# Side-chain swaps in a minibinder against a bacterial heme oxygenase

The binder covered a largely helical surface of a biliverdin-producing heme oxygenase from Sphingosinicellaceae. There, leucine and tryptophan side chains lay beside glycines, which leave the backbone exposed, with several arginines around them. All structures and binding effects described here were predicted by a model and are not experimental findings.

Target sequence: MTETALGAFSTVAMNPSLRHELRVATADVHARLHLHAGLAAVAAERIDVSGYRQLLLRLYGFYLPFENAAGLEPVRSGWLATDLTALATPESRLATAALCATLPRLDSPQAVLGAMYVVEGSALGGRGLARQLNCILGDATLSGRRFFASDGVDTGRAWRAFVDRIDRVANRDRKIVIDAAIETFCCFETWMDGWEAAGNA

Starting binder, 76 residues: MLTKKQKKEIKKLIKKYYKELVEEEKKEGIKYNSYELQQKIIEKLAKKYGYDDVNDFIAYLLENYDGFLDYMSKLR

Co-folded model of the target and the binder:
Amino acid sequence: MTETALGAFSTVAMNPSLRHELRVATADVHARLHLHAGLAAVAAERIDVSGYRQLLLRLYGFYLPFENAAGLEPVRSGWLATDLTALATPESRLATAALCATLPRLDSPQAVLGAMYVVEGSALGGRGLARQLNCILGDATLSGRRFFASDGVDTGRAWRAFVDRIDRVANRDRKIVIDAAIETFCCFETWMDGWEAAGNA
Amino acid sequence: MLTKKQKKEIKKLIKKYYKELVEEEKKEGIKYNSYELQQKIIEKLAKKYGYDDVNDFIAYLLENYDGFLDYMSKLR
Repeated sequence: MTETALGAFSTVAMNPSLRHELRVATADVHARLHLHAGLAAVAAERIDVSGYRQLLLRLYGFYLPFENAAGLEPVRSGWLATDLTALATPESRLATAALCATLPRLDSPQAVLGAMYVVEGSALGGRGLARQLNCILGDATLSGRRFFASDGVDTGRAWRAFVDRIDRVANRDRKIVIDAAIETFCCFETWMDGWEAAGNA
Repeated sequence: MLTKKQKKEIKKLIKKYYKELVEEEKKEGIKYNSYELQQKIIEKLAKKYGYDDVNDFIAYLLENYDGFLDYMSKLR
């Protein structure tokens, strides 16, 4: 067992932690999402402004109904709306944006927590993607990239607070959390498959 | 916050893993973009320092290594 000098702790000699189970259970869909054409285009610095606007509209169409159904403050949908406005997207396009109707079950605190595993983990990865947008947005401002940069949120601190909540989940509730995380990834993957770089603006 | 000595040790490992990935690119006939390189190096560092969950490691670095993402973005 490797002791970390950087302040994190490993669980050993017991059943796998819920976080370990979450990571294993979602690994396949997480790997497939790395292959999503729009996200890959951002990562490769190959997305243009039109494709990026369409990507933000697709993301908005997921996070708006998701945050409403989960009873969450509209933080991420708010960042997406702000970014779309910064990209000169007409208000009418936001008002008529396609909205995801197929959401995970969010009818218990444990289900919401499982869904939040997807959201909070994505925020950490998004910090790196925000820099890949310099090719179309420049490097001087967060304008247009608040969603990926998690504007106003310390994503490290947010993740640690979230982990504390995961660590408190009772064993009998672990399956609810894991199932909700898988469902959220799958719903998100299916929804994001509808993204098109151009033509359907 | 990480000390100057700790950051130097981490940078040594980053450079080592970068060189290994460049050799892999040559062997496999592929080219990783900057983001892919960063993610792969972060995964190797997390394993080296004994983190079961790479997100815990990333969160720790974002809080304790000011300029980590900036340094990583300049590798390629």

The binder's helix 2 lay against target Ala43 and the stretch from Gly125 to Gln132. Helix 3 covered target Leu124, Gly156 and Trp159, and helix 4 reached target Arg127 and Arg131. Each variant was compared with the parent sequence, the best design up to that point. All swaps were in the binder.

## Leu2Tyr, Ile58Gly and Leu69Trp

Leu2, in the opening loop, grazed target Leu6. Ile58 in helix 3 rested on target Leu124, and Leu69 in helix 4 on target Arg127. The predicted effect of these swaps on binding, judged against the parent sequence, was neutral, and they were not kept. The binder shifted: Tyr2 made no lasting contact, Gly58 hardly reached Leu124, and Trp69 lay on target Arg131. A new hydrogen bond from Asn55 to the backbone of target Gly121 may have offset lost packing.

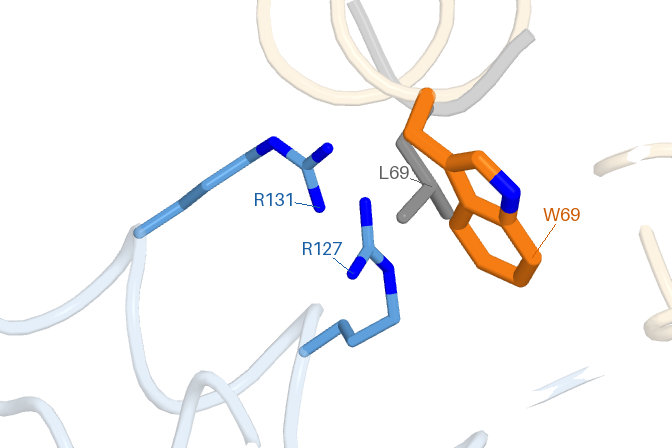
Leu69Trp near target Arg127 and Arg131, with the old side chain gray, the new one orange and target residues blue. Dashes in these pictures mark polar contacts in a single prediction; only those that persist from model to model count as bonds in the text.

## Asn55Lys and Ile58Arg

Both helix 3 residues lay on target Leu124, and Asn55 also touched target Trp159. There was reason to expect that the swaps made binding much weaker. No reliable placement of the binder emerged. Two long, positive side chains probably suited neither this hydrophobic patch nor the arginines around it.

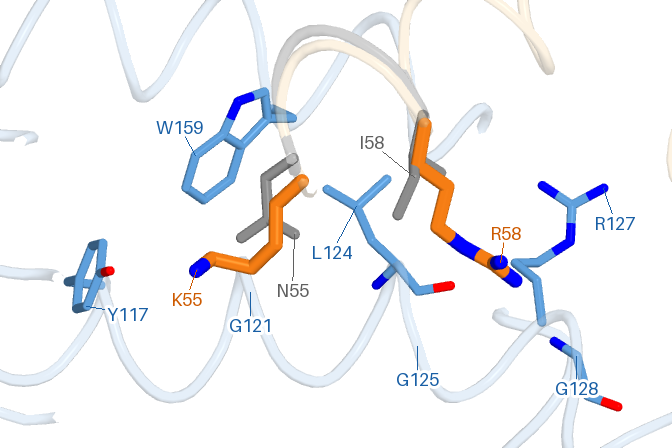
Asn55Lys and Ile58Arg, laid onto the parent's pose, near target Leu124, Arg127 and Trp159.

## Lys48Glu and Ile58Tyr

Lys48 in helix 2 had no regular contact with the target, while Ile58 sat against target Leu124. Upon these swaps, the complex was predicted to form more readily, and the variant became the parent sequence. Tyr58 kept the Leu124 contact, Ala59 joined it, and Asp52 gained a salt bridge to target Arg23. The broad ring may have covered the leucine better. Glu48 touched nothing consistently, but its negative charge could also have helped near so many arginines.

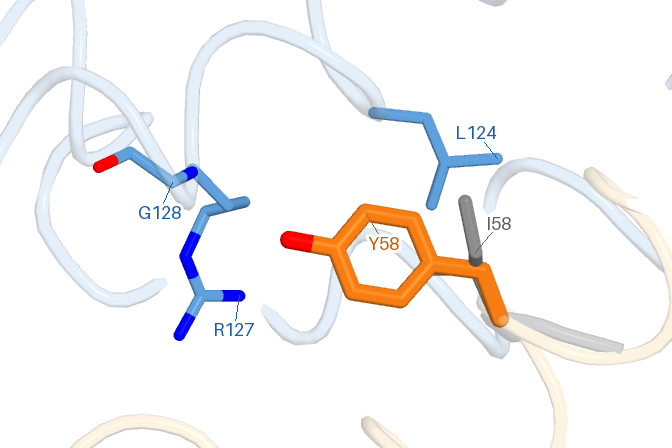
Ile58Tyr beside target Leu124, Arg127 and Gly128.

## Gln6Glu, Asn55Glu and Tyr65Asp

Gln6 in helix 1 brushed target Thr2, Asn55 lay on target Leu124 and Trp159, and the loop residue Tyr65 had no stable partner. After the swaps, the binder likely bound more loosely, according to the model. Glu55 retained both contacts, Glu6 grazed target Ala5, and Asp65 stayed unengaged, but the Asp52 salt bridge to target Arg23 disappeared. Placing a charge against hydrophobic side chains may have been costly.

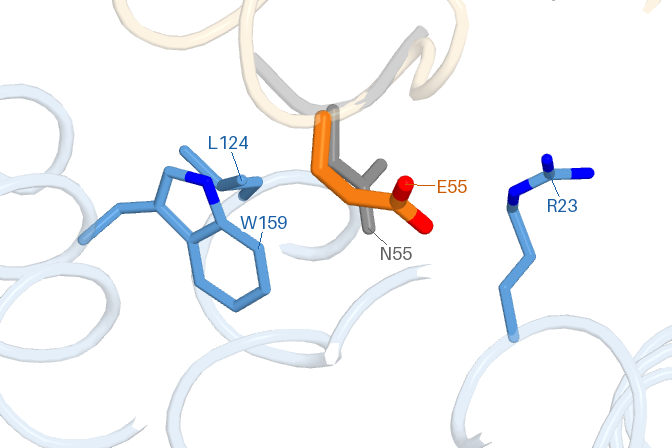
Asn55Glu with target Arg23, Leu124 and Trp159.

## Tyr35Phe, Ala59Ile and Glu63Asn

Tyr35 in helix 2 nestled against target Ala43, Gly128, Leu129 and Gln132 and hydrogen-bonded to the Gly125 backbone. In helix 3, Ala59 touched target Leu124, Gly156 and Trp159, and Glu63 formed a salt bridge with target Arg160. The computed effect on binding was a large reduction. The model could not settle on a complex. Losing the tyrosine hydroxyl or the glutamate charge might have been responsible, but the three swaps could not be separated.

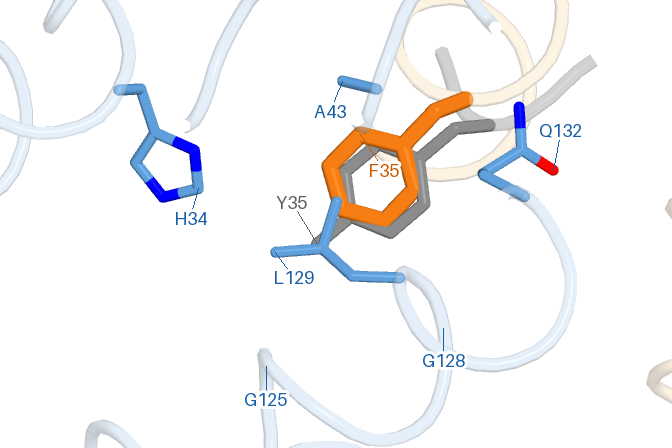
Tyr35Phe among target Ala43, Gly125, Gly128, Leu129 and Gln132.

## Asn33Gln and Asn55Arg

Asn33, in the loop before helix 2, touched target Ala44, and Asn55 rested on target Leu124 and Trp159. These swaps were expected to weaken binding. Gln33 only skimmed Ala44. Arg55 kept its packing and added a hydrogen bond to target Tyr117, but brought positive charge close to target Arg23. That repulsion, or Ser34's lost hydrogen bond to target Gln132, may have outweighed the gain.

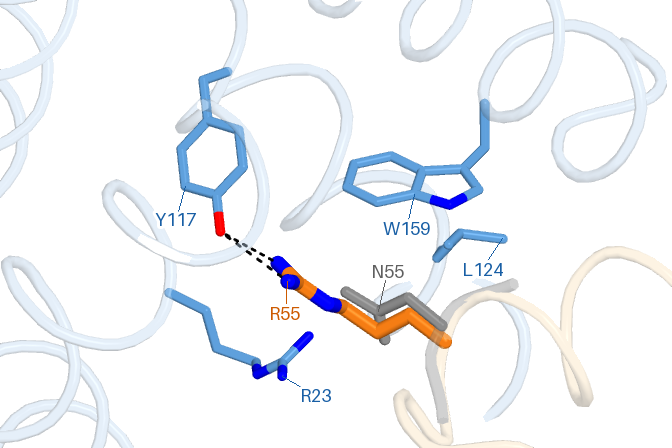
Asn55Arg with target Arg23, Tyr117, Leu124 and Trp159.

## Asn33Asp, Tyr60His and Leu69Met

Asn33 lay against target Ala44, Tyr60 in helix 3 against target Leu6, and Leu69 against target Arg127. With these swaps, the modelled complex formed less readily. Asp33 preserved its contact, but His60 and Met69 touched the target only lightly, and Ala59 left target Leu124. Thinner packing at several sites was a plausible cause.

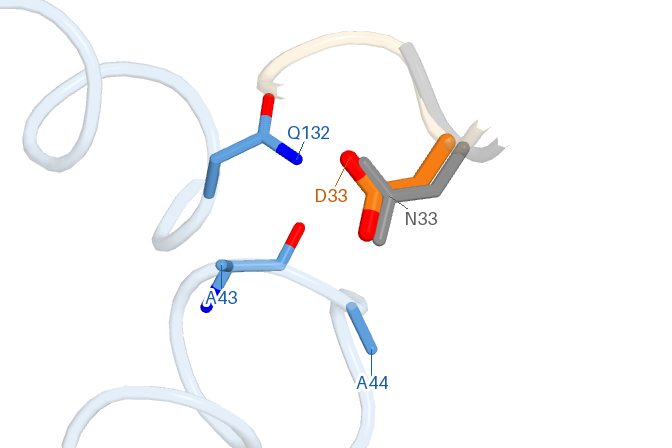
Asn33Asp near target Ala43, Ala44 and Gln132.

## Ala59Ile, Glu63Thr and Leu69Lys

Ala59 faced target Leu124, Gly156 and Trp159, Glu63 paired with target Arg160, and Leu69 leaned on target Arg127. After these swaps, the binder was predicted to bind far more loosely. Its position on the target became uncertain. Threonine could not preserve the salt bridge, and lysine would have put positive charge near target Arg127 and Arg131, so electrostatics may have contributed.

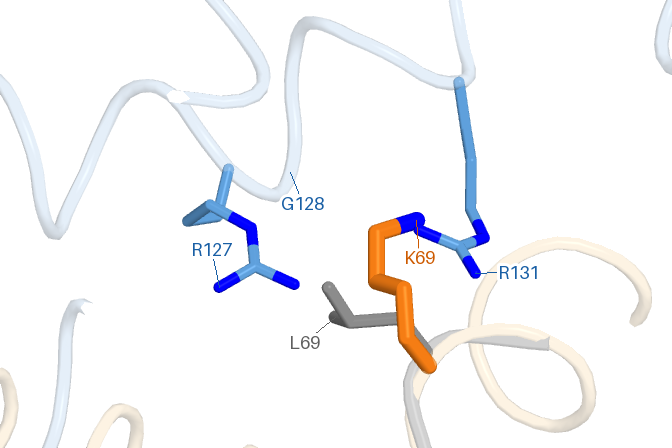
Leu69Lys, laid onto the parent's pose, near target Arg127, Gly128 and Arg131.

## Tyr35His, Tyr51Phe and Leu69Trp

Tyr35 occupied its site by target Gly125 and Leu129, the loop residue Tyr51 touched target Leu6, and Leu69 met target Arg127. The predicted effect on binding was a reduction. The binder shifted, with His35 against target His34, Leu39, Ala40 and Ala43, Phe51 against target Thr4 and Ala8, and Trp69 against target Gly128. The shorter histidine had left the tyrosine's site, and the new contacts apparently did not compensate.

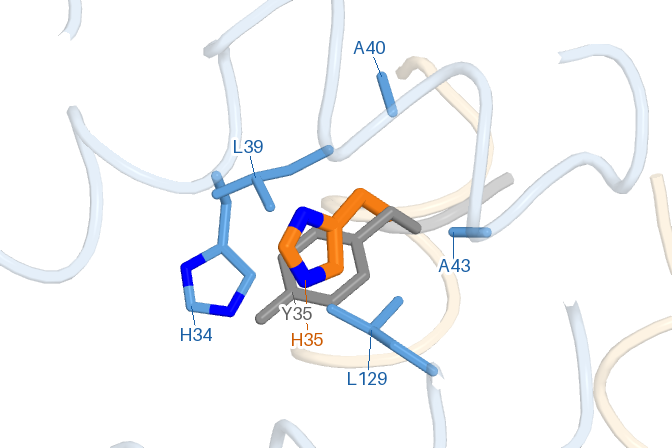
Tyr35His, with the old binder laid onto the new pose, near target His34, Leu39, Ala40 and Ala43.

## Ile10Leu, Gln38Arg and Ser73Asp

Ile10 in helix 1 had no consistent contact. Gln38 in helix 2 grazed target Gln132, and Ser73 in helix 4 grazed target Arg131. The model gave reason to expect stronger binding, and all three swaps entered the parent sequence. Arg38 hydrogen-bonded to Gln132 and the target Gly128 backbone, Asp73 formed a salt bridge with Arg131, and Leu10 brushed target Leu6. The new polar bonds probably outweighed Arg38's proximity to the like-charged Arg131 and the loss of Tyr35's backbone hydrogen bond.

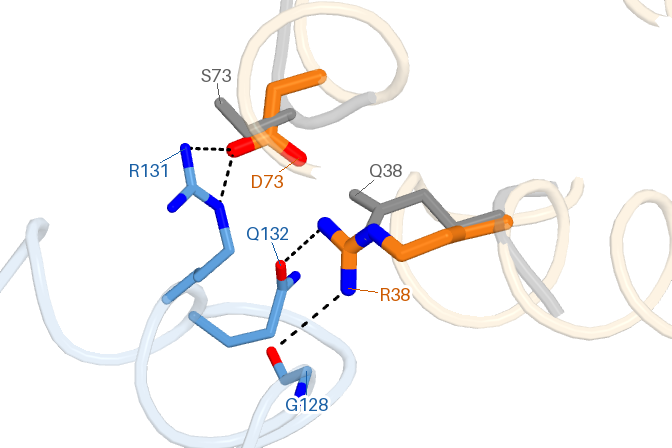
Gln38Arg and Ser73Asp with target Gly128, Arg131 and Gln132.

## Lys11Glu, Gly50Asn and Leu69Ala

Lys11 in helix 1 had no steady partner, the loop residue Gly50 skimmed target Ser10 and Thr11, and Leu69 now lay on target Arg131. Upon these swaps, the complex was predicted to form about as readily, and the parent sequence was retained. Glu11 and Ala69 made no lasting contacts, and Asn50 made only faint ones. Tyr35 regained its bond to target Gly125, perhaps balancing the loss of the Asp70 and Asp73 salt bridges to Arg131.

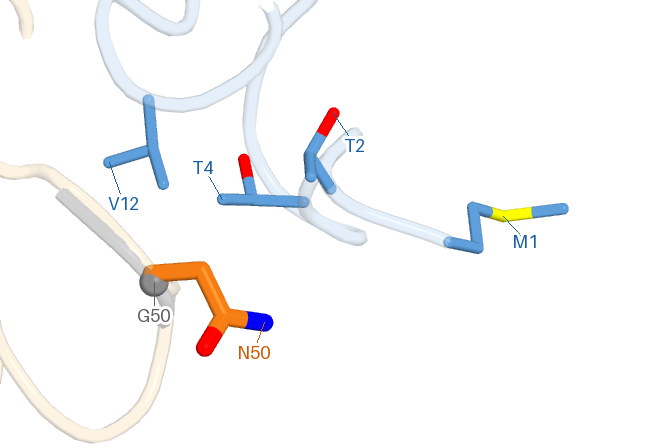
Gly50Asn near target Met1, Thr2, Thr4 and Val12.

## Lys11Glu, Ala59Ile and Leu69Ala

Lys11 was unengaged, Ala59 touched target Leu124, Gly156 and Trp159, and Leu69 rested on target Arg131. After these swaps, the modelled binder likely bound tighter, and the variant became the parent sequence. In a shifted pose, Ile59 covered target Thr155, Gly156 and Trp159, Leu62 reached Thr155, and Tyr35 recovered its bond to target Gly125. Ala69 touched Arg131, while Glu11 stayed free.

The preceding variant shared the other two swaps, which suggested that isoleucine helped by filling space over the target's glycine, although Gly50Asn clouded the comparison. Both earlier Ile59 variants had also lost Glu63, so their results did not show that isoleucine itself was harmful.

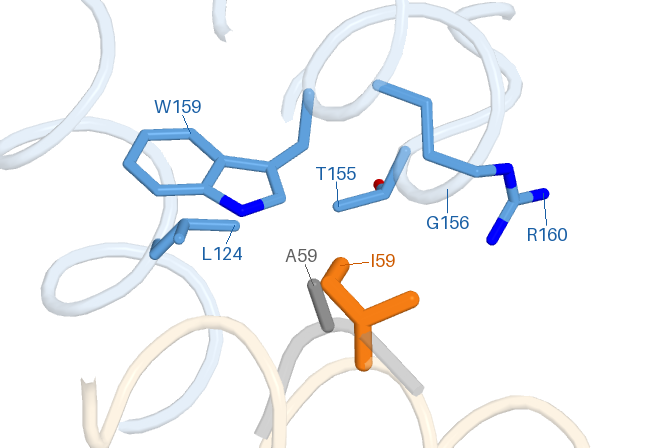
Ala59Ile against target Thr155, Gly156 and Trp159.

## Tyr35Ala and Tyr58Gln

Tyr35 spanned target Ala43, Gly125, Gly128, Leu129 and Gln132, while Tyr58 covered target Leu124. The effect on computed binding was a steep reduction. Ala35 reached only Ala43 and Gln132, and Gln58 scarcely met Leu124. Removing both rings probably left too little surface buried, even though Ile59 moved onto Leu124.

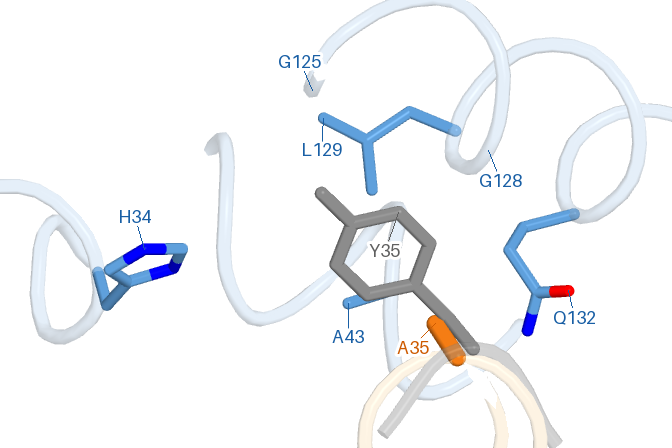
Tyr35Ala among target Ala43, Gly125, Gly128, Leu129 and Gln132.

## Tyr35Asn, Tyr58Trp and Leu62Trp

Tyr35 bonded to target Gly125, and in helix 3, Tyr58 and Leu62 lay on target Leu124 and Thr155, respectively. These swaps were expected to make binding much weaker. No dependable binding mode was found. Asparagine probably could not fill the tyrosine's site, and two tryptophans may have crowded helix 3.

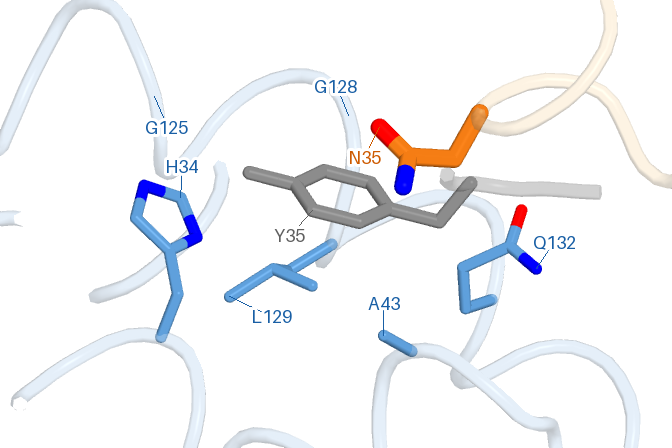
Tyr35Asn near target Ala43, Gly125 and Leu129.

## Tyr35Leu, Arg38Ser and Asn55Leu

Tyr35 and Arg38 hydrogen-bonded to the backbone at target Gly125 and Gly128, respectively, and Asn55 touched target Leu124 and Trp159. Upon these swaps, the predicted complex formed far less readily. The binder took a different pose, in which Leu35 retained some packing, Ser38 had no regular partner, and Leu55 only brushed target His30. Losing both bonds to the target backbone may have let the binder move.

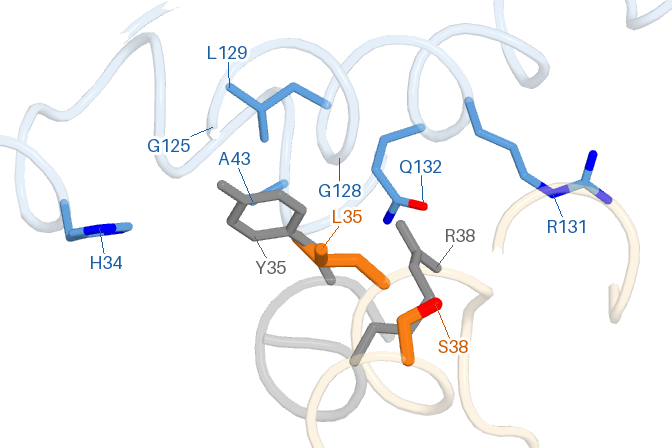
Tyr35Leu and Arg38Ser with target Gly125, Gly128 and Gln132.

## Arg38Tyr, Asp53Asn and Glu63Thr

Arg38 bonded to target Gly128 and Gln132. Asp53, in the loop before helix 3, paired with target Arg19, and Glu63 with target Arg160. After the swaps, the binder was expected to bind much more loosely. It could not be placed with confidence, plausibly because two salt bridges and the arginine's hydrogen-bonding group were removed together.

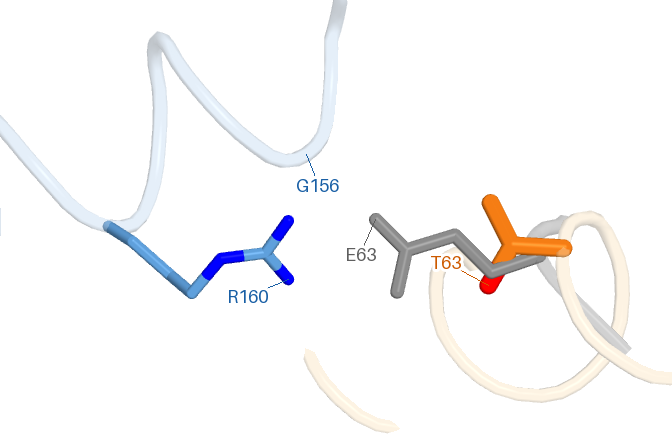
Glu63Thr, laid onto the parent's pose, beside target Gly156 and Arg160.

## Asn33Trp, Asn55Leu and Tyr58Ile

Asn33 touched target Ala44, Asn55 lay on target Leu124 and Trp159, and Tyr58 shared Leu124. The predicted effect on binding was a marked reduction. No trustworthy complex resulted, so contacts could not explain the outcome. Isoleucine had been accommodated at position 58 in the starting binder, which cast more suspicion on the other two swaps.

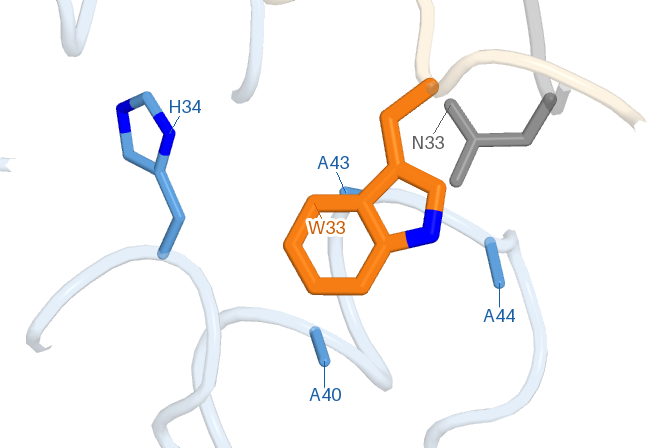
Asn33Trp near target His34, Ala40, Ala43 and Ala44.

## Tyr35Glu, Asp53Ser and Glu63Asp

Tyr35 sat against target Gly128 and Leu129, while Asp53 and Glu63 formed salt bridges with target Arg19 and Arg160, respectively. There was reason to expect far weaker binding. The model gave no firm placement. Glutamate would have put a charge in the ring's largely nonpolar site, serine could not form a salt bridge, and the shorter aspartate may have fallen short of Arg160.

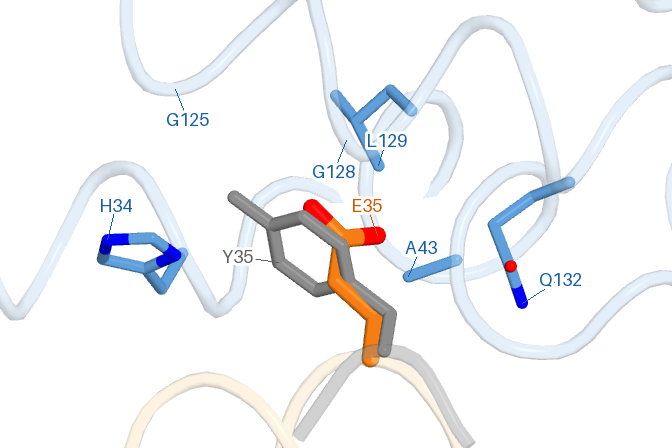
Tyr35Glu, laid onto the parent's pose, among target Ala43, Gly125, Gly128 and Leu129.

## The resulting design and the target's preferences

The best design carried Ile10Leu, Lys11Glu, Gln38Arg, Lys48Glu, Ile58Tyr, Ala59Ile, Leu69Ala and Ser73Asp. It was predicted to bind far better than the starting binder, with a confidently modelled interface.

Final sequence: MLTKKQKKELEKLIKKYYKELVEEEKKEGIKYNSYELRQKIIEKLAKEYGYDDVNDFYIYLLENYDGFADYMDKLR

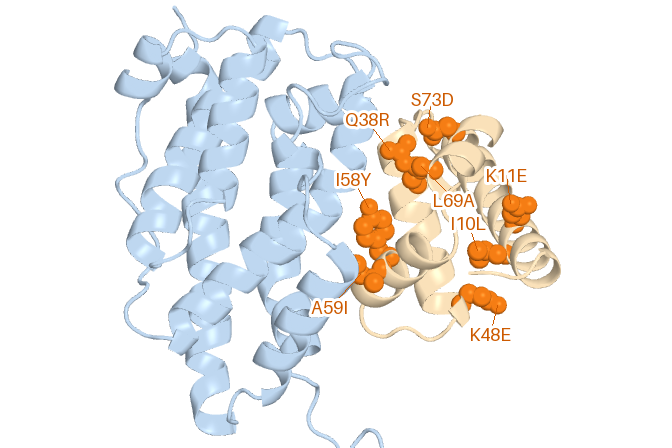
The final complex, with the target pale blue, the binder pale orange and side chains that differ from the start as orange spheres.

Because swaps always came in groups, preferences at single positions remained inferences. On binder helix 2, the predictions favored Tyr35, whose ring lay against target Gly128 and Leu129 and which bonded to the Gly125 backbone. Every variant replacing it fared worse. Arg38 added hydrogen bonds to target Gly128 and Gln132.

On helix 3, they favored a small, neutral Asn55, an aromatic Tyr58 over target Leu124, and hydrophobic Ile59 and Leu62 on the patch formed by target Thr155, Gly156 and Trp159. Around this core, they favored acidic side chains facing the target's arginines: Asp53 and Asp56 for Arg19, Glu63 for Arg160, and Asp70 and Asp73 for Arg131. Position 69 needed no more than alanine.

The predictions argued against removing the Tyr35 ring or hydroxyl, putting a charge or a leucine at position 55, and shortening or neutralizing Glu63. Positive charge at the interface was favored only at position 38, where it came with specific hydrogen bonds.